# A nanobody against a bacterial DUF2325 protein

The starting design was a 120-residue nanobody, modelled against one face of a bacterial DUF2325 domain-containing protein. All structures here were generated by a model, and every effect on binding was predicted by scoring them rather than measured.

Target sequence: MSVVIVGGNDRMAGRYKDICSSYKCKSKVFTQMPADFENKIGKPDLVIVFTGTCSHKMLGGVKKHTEKSGTPVRHLHSSSASALKNLLSEYRS

Starting nanobody: QVQLQESGGGLVQAGGSLRLSCAASGSISNSQSIDWDRQAPGKQRELVATIYLDGSTSYADSVKGRFTISRDNAKNTVYLQMNSLKPEDTAVYYCNAQVLVGRFKVRNYWGQGTQVTVSS

Structure prediction before any mutation:
Amino acid sequence: MSVVIVGGNDRMAGRYKDICSSYKCKSKVFTQMPADFENKIGKPDLVIVFTGTCSHKMLGGVKKHTEKSGTPVRHLHSSSASALKNLLSEYRS
Amino acid sequence: QVQLQESGGGLVQAGGSLRLSCAASGSISNSQSIDWDRQAPGKQRELVATIYLDGSTSYADSVKGRFTISRDNAKNTVYLQMNSLKPEDTAVYYCNAQVLVGRFKVRNYWGQGTQVTVSS
Repeated sequence: MSVVIVGGNDRMAGRYKDICSSYKCKSKVFTQMPADFENKIGKPDLVIVFTGTCSHKMLGGVKKHTEKSGTPVRHLHSSSASALKNLLSEYRS
Repeated sequence: QVQLQESGGGLVQAGGSLRLSCAASGSISNSQSIDWDRQAPGKQRELVATIYLDGSTSYADSVKGRFTISRDNAKNTVYLQMNSLKPEDTAVYYCNAQVLVGRFKVRNYWGQGTQVTVSS
């Protein structure tokens, strides 16, 4: 499963990647808005937005891209390691 | 199914205020977010304001301090209070609810839009 993570703390980006890897997910992590953000989202199986730490511009970009692609978007208020683990556990079969 | 209907739009002078309402025909209390978007003629639709399930909010820079999103789950209604309106706020305003319908599915419901026109 491929996952895009949007928001969170810059210092946690490596931790988010490690957590996704432990759940056998490939991930891209955007804690800040890069140039060409919508194209860089690509076609993941899931987008996870950390709403407490996501800028409005990033939220709008995710919404615009995923409306076209149909990619599911899940919101998490907390950007903690445990919040991400709990969400990813819902997708393990 | 959820149906959304916006109301409260109209013509107002710059500096004036309007309150938009978005009434839902079904429960929106489990929406992970409810948004107000706007689209001016010839422009792309813009995300203006978001209210999340936990009550926290997000606003476009162009409306911060002037617009307030709120919701009343008992009335299945979301509001956008718009103060200090500018001609640049002229657009059709759309209500959008993002509802979890399963752990793997999110459905978007859109209203038909309400016109806001701000004269100078």

Residues are numbered sequentially along each chain, not by an antibody scheme. The nanobody laid much of its framework along the target helix running from H56 to E67. Binder D35 and D37 formed salt bridges with target K63, binder R45 paired with target E67, and binder L47 rested against H56, L59 and G60. CDR1 and CDR2 reached the target strand at V73 to H75 and the nearby H77, while CDR3 extended to target Y91.

Each variant was compared with the parent sequence, meaning the best design up to that point.

## CDR1 and the target strand

The first mutation was Q32S. Binder Q32 lay against target H75 and hydrogen-bonded to the backbone of V73 and H75. The variant scored below the parent sequence. Serine still touched H75 and hydrogen-bonded to it, but the backbone bonds were gone, as was the bond from binder D54 to target H77. The shorter side chain probably could not span the strand as glutamine had.

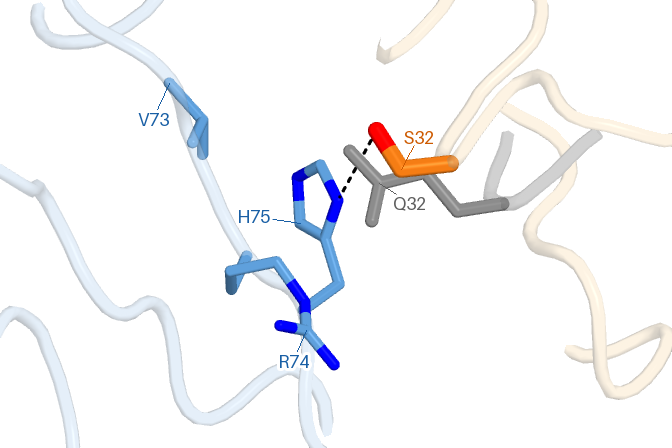
Q32S beside target V73, R74 and H75, with the old side chain in gray, the new one in orange and target residues in blue. These views use one predicted model apiece and draw its polar contacts as dashes; the discussion ignores those that don't recur across predictions.

Q32N kept the amide that had reached the strand, on a side chain one carbon shorter. Predicted affinity fell. Asparagine bonded to the V73 backbone but lost H75, and the D54 bond to target H77 again disappeared. Both results suggest that glutamine's reach mattered in this pose, so Q32 stayed.

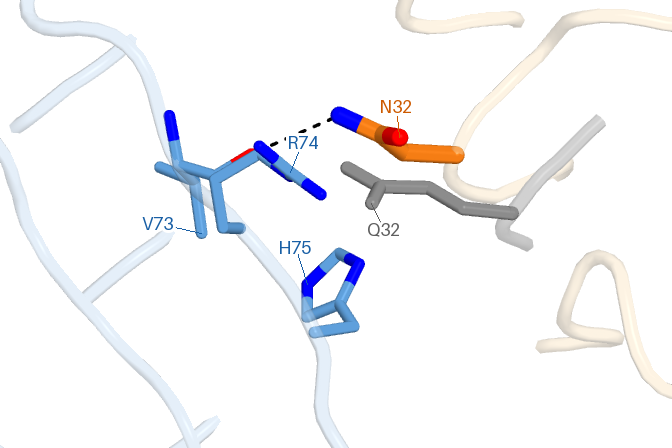
Q32N with target V73, R74 and H75.

## CDR2, between the helix and the strand

Binder Y52 nestled among target T51, L59 and H75, and Y52F removed its hydroxyl. Predicted binding improved, and this became the parent sequence. Phenylalanine touched the same residues. The hydroxyl had made no hydrogen bond to the target, so removing it plausibly avoided the cost of burying an unpaired polar group.

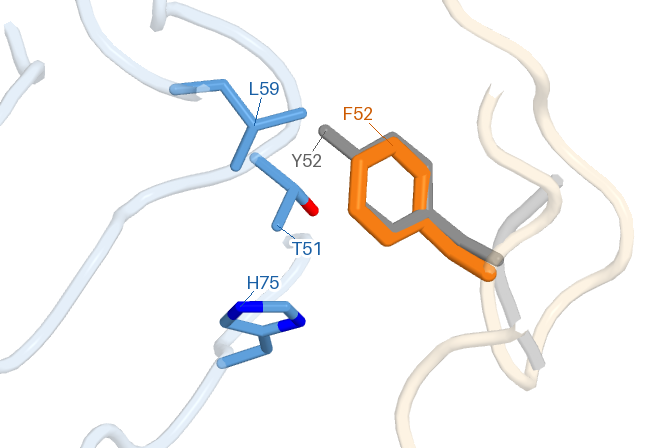
Y52F among target T51, L59 and H75.

Next door, binder T50 rested on target L59, and T50K put a long, charged side chain in its place. The result was a predicted loss. Lysine only grazed L59 and H75, apparently giving up a snug contact while bringing a charge to a hydrophobic spot.

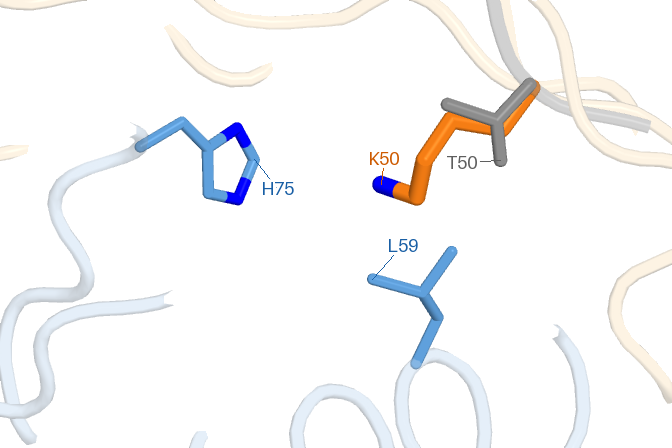
T50K near target L59 and H75.

The next variant combined S33T and S58D. Binder S33 had brushed target H75, and S58 had hydrogen-bonded to target H56. The pair scored below the parent sequence. T33 sat more firmly on H75, and D58 kept the H56 bond while leaning on H56 and L59. However, binder A60 lost its backbone bond to H56, T50 came off L59, and D54 no longer rested on H77, which may have outweighed the gains.

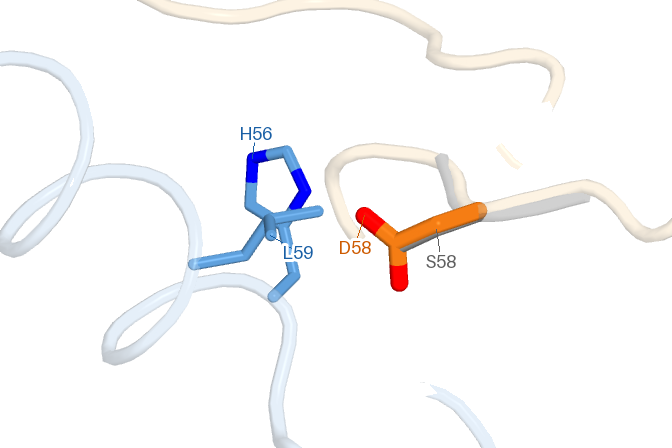
S58D, from the variant that also carried S33T, with target H56 and L59.

S58D was then tried alone, again replacing the serine bonded to target H56. Predicted binding was reduced. Aspartate made the same contacts as before, and both the A60 backbone bond and the T50 contact were lost again. In this background, the larger residue seemed to gain its contacts at its neighbours' expense.

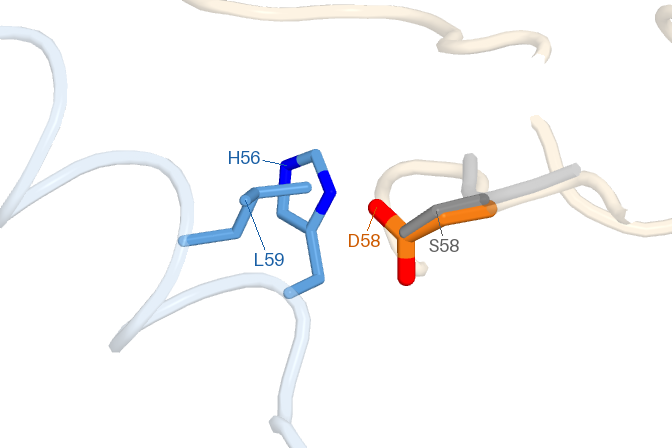
S58D on its own, with target H56 and L59.

F52W and S58L enlarged both the ring that sat among target T51, L59 and H75 and the serine bonded to H56. Predicted affinity dropped. Tryptophan stayed against T51 and L59 and hydrogen-bonded to H75. Leucine covered H56 and L59, but its side chain could not hydrogen-bond, and A60 also lost its backbone bond to H56. Weaker polar anchoring is one possible explanation, although the mutations were not separated.

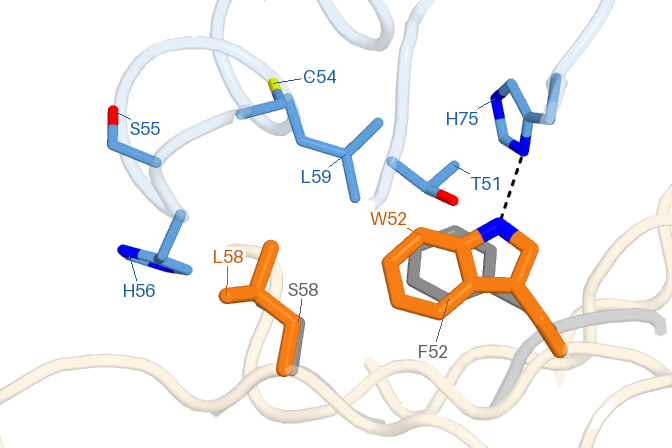
F52W and S58L with target T51, H56, L59 and H75.

## CDR3 and CDR2 on either side of the strand

Another variant carried S56T, S58D and V106Q. In the parent sequence, binder S56 lightly touched target H77, S58 bonded to H56, and V106 skimmed V73 and R74. This combination scored above the parent sequence, and all three mutations were carried forward.

T56 now rested on H77, and D58 engaged H56 and L59. Q106 lay against target P72, hydrogen-bonded to the V73 backbone and made a backbone-to-backbone bond with G70. Meanwhile, binder Q32 gave up its hold on V73 and H75 for a bond to R74. Since S58D alone had scored lower, the gain probably came from the other mutations or from the combination. A long side chain with an amide tip is well suited to reaching exposed backbone, but Q106 was never tested separately.

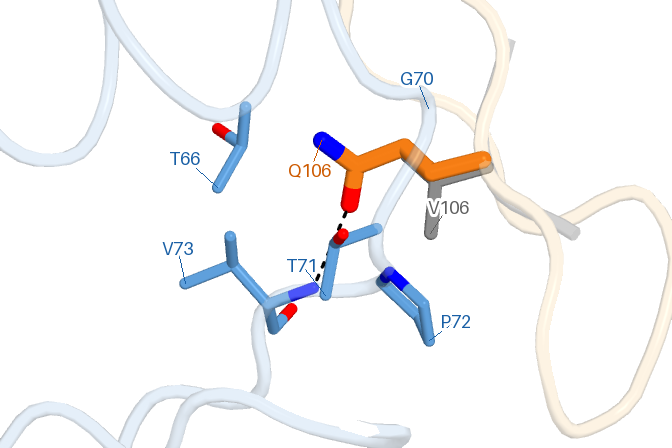
V106Q with target G70, P72 and V73, with the old binder laid onto the new pose.

F52N, N96T and R103L touched widely separated sites. Binder F52 sat among target T51, L59 and H75, N96 hydrogen-bonded to K63, and R103 lay on Y91 and bonded to its backbone. The predicted loss was large. T96 kept a bond to K63, and L103 still met Y91, bonding through its own backbone. N52 bonded to H75 but lost the ring's packing, and the salt bridge from binder R45 to target E67 vanished. Removing the aromatic ring is a likely contributor, though the other mutations may share responsibility.

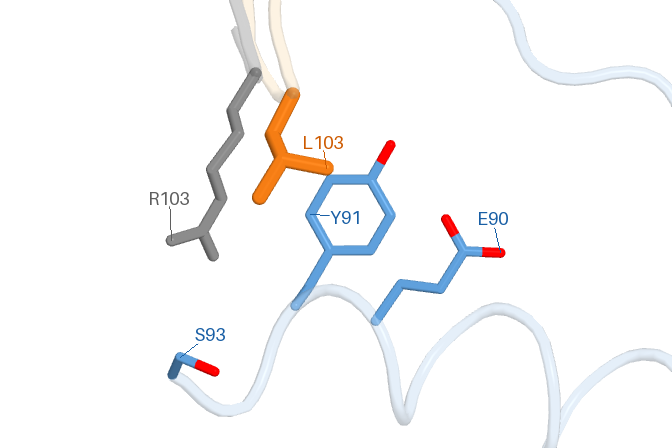
R103L with target E90, Y91 and S93.

## CDR3 and the rim of the interface

Binder K105 made only glancing contact with target G70 and P72. With K105R, predicted binding was essentially unchanged, and the parent sequence kept its lysine. Arginine was just as loosely engaged, as might be expected when one long cation replaces another at the rim.

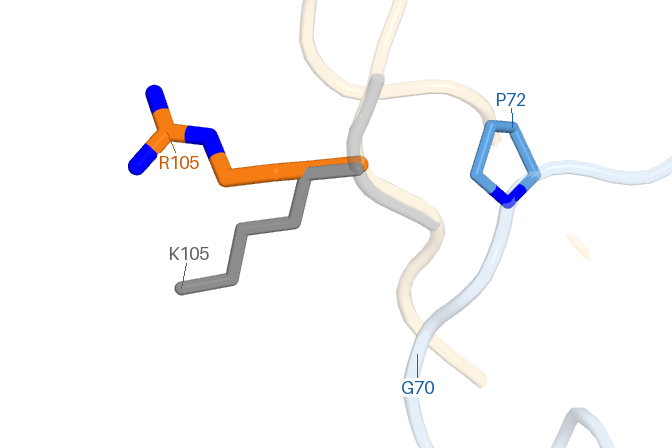
K105R near target G70 and P72.

V99F replaced a CDR3 valine that had no consistent contact with the target. Predicted affinity rose, and F99 joined the parent sequence. Phenylalanine had no consistent contact either, and the bonds from binder Q32 to target R74 and from R103 to the Y91 backbone were lost. The contacts do not explain this gain, though an effect on loop shape is conceivable.

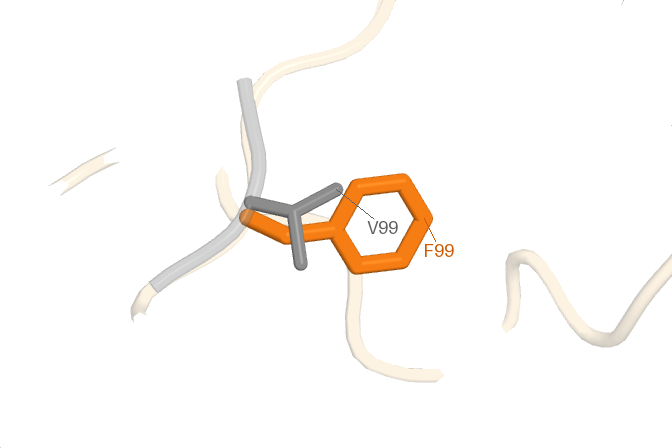
V99F, with no target residue close enough to be drawn.

S33N, D58N and L100H came together. Binder S33 had been just within reach of target H75, D58 had bonded to H56 and leaned on L59, and L100 had rested on P72. The variant scored below the parent sequence. Yet N33 settled against H75, N58 kept aspartate's contacts, and H100 touched P72 and R74 while bonding to the V73 backbone. Binder L47 did lose contact with target K63, but the contacts offer no clear cause.

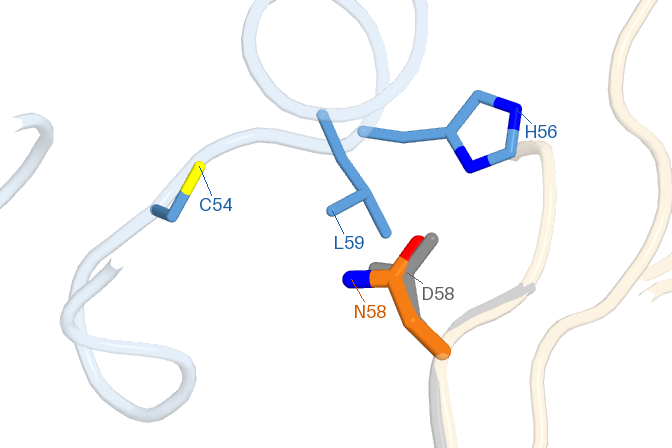
D58N with target C54, H56 and L59.

G102T and N108T introduced two threonines into CDR3. Binder G102 had no stable target contact, while N108 lay against target E67. This was a predicted gain, and both entered the parent sequence. T102 made no stable contact, and T108 only brushed E67. Elsewhere, binder Q106 closed onto target V73, and binder R45 no longer sat near the like charge of K63. Threonine is less flexible than glycine and may have steadied the loop, but neither mutation can be credited individually.

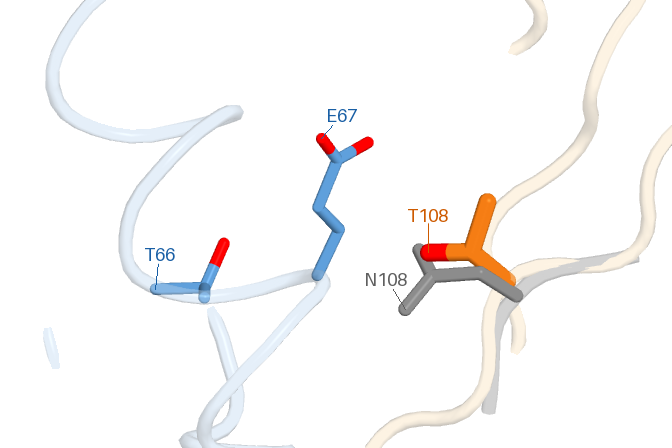
N108T beside target T66 and E67.

## Across the helix face and out to Y91

The next variant carried D35E, F52L and D54G. Binder D35 formed a salt bridge with target K63, F52 sat among T51, L59 and H75, and D54 grazed H77. It scored far below the parent sequence. The model could not place it reliably, so there were no new contacts to interpret. Lengthening the acid and removing the ring may have disturbed two central anchors at once, and glycine could have loosened CDR2.

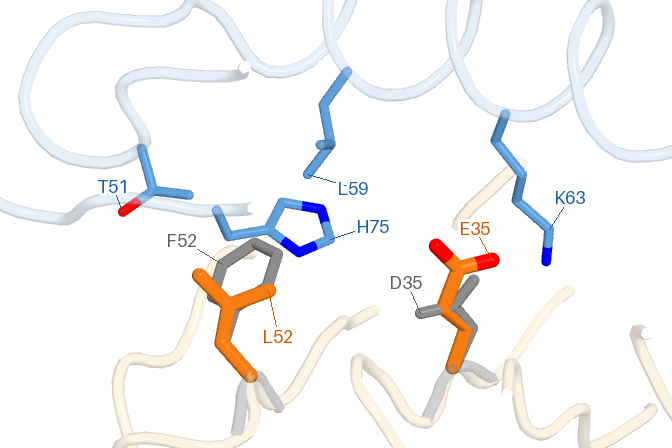
F52L and D35E with target T51, L59, K63 and H75, with the variant laid onto the earlier design's pose.

Y59N was paired with R103Y. Binder Y59 had only skimmed target H56, whereas R103 lay on Y91 and hydrogen-bonded to the backbone of E90. Predicted affinity fell sharply. Here too, no trustworthy binding pose emerged. Arginine suits the exposed carbonyls at the end of a helix, and tyrosine may have been a poor substitute, although Y59N could also have contributed.

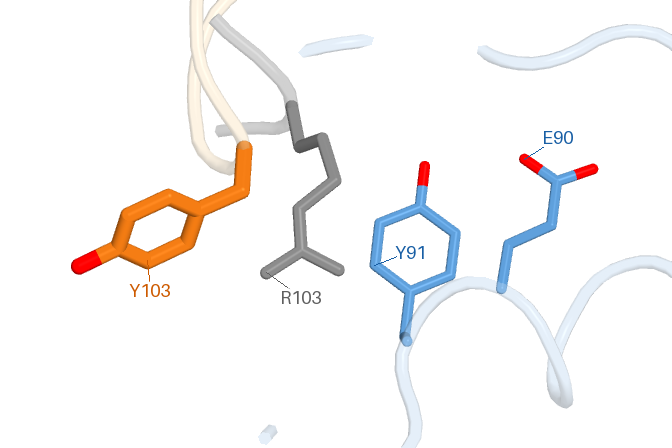
R103Y with target E90 and Y91, with the variant laid onto the earlier design's pose.

Q32N, Y59N and T108H altered residues that were by then only lightly engaged: binder Q32 with target V73 to H75, Y59 with H56, and T108 with E67. Predicted binding was reduced. N32 bonded to H75 and the V73 backbone, H108 rested on E67, and N59 remained marginal, while binder F104 lost contact with target D45. The contacts leave the cause unclear. This variant did keep a pose despite Y59N, which hints that R103Y mattered in the previous one.

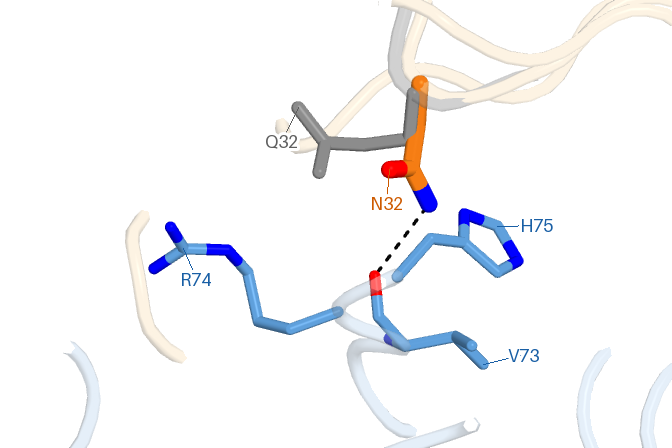
Q32N, from the variant that also carried Y59N and T108H, with target V73, R74 and H75.

## The resulting interface

The best design carried Y52F, S56T, S58D, V99F, G102T, V106Q and N108T. It scored far above the starting nanobody, and its interface was predicted with confidence.

Best design: QVQLQESGGGLVQAGGSLRLSCAASGSISNSQSIDWDRQAPGKQRELVATIFLDGTTDYADSVKGRFTISRDNAKNTVYLQMNSLKPEDTAVYYCNAQFLVTRFKQRTYWGQGTQVTVSS

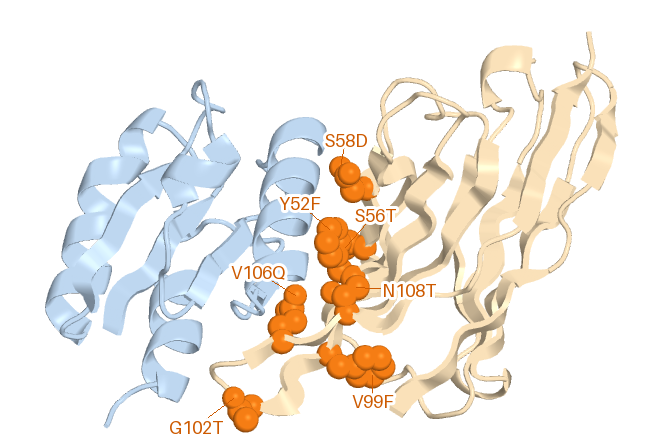
The whole final complex, with the target in pale blue, the binder in pale orange and side chains that differ from the start as orange spheres.

Along the target helix, the predictions favor complementary charges: binder D35 and D37 against K63, supported by a hydrogen bond from N96, and binder R45 against E67. The patch around target L59 suits nonpolar side chains, with L47 on the helix and phenylalanine at binder position 52 among T51, L59 and H75. Beside it, T56 rested on target H77 and D58 bonded to H56, though that aspartate scored well only alongside other mutations.

In CDR3, the favored arrangement has L100 on target P72, Q106 bonding to the backbone of G70 and V73, R103 reaching E90 and Y91, and F104 against M1, D45 and Y91. F99, T102 and T108 accompanied predicted gains with little or no direct contact.

The predictions argue against lysine at binder position 50 and against shortening Q32. They also call for caution in replacing F52 or R103, since every large predicted loss changed at least one of them, always together with other mutations. Extra contacts alone were a poor guide, as several variants gained them and still scored lower.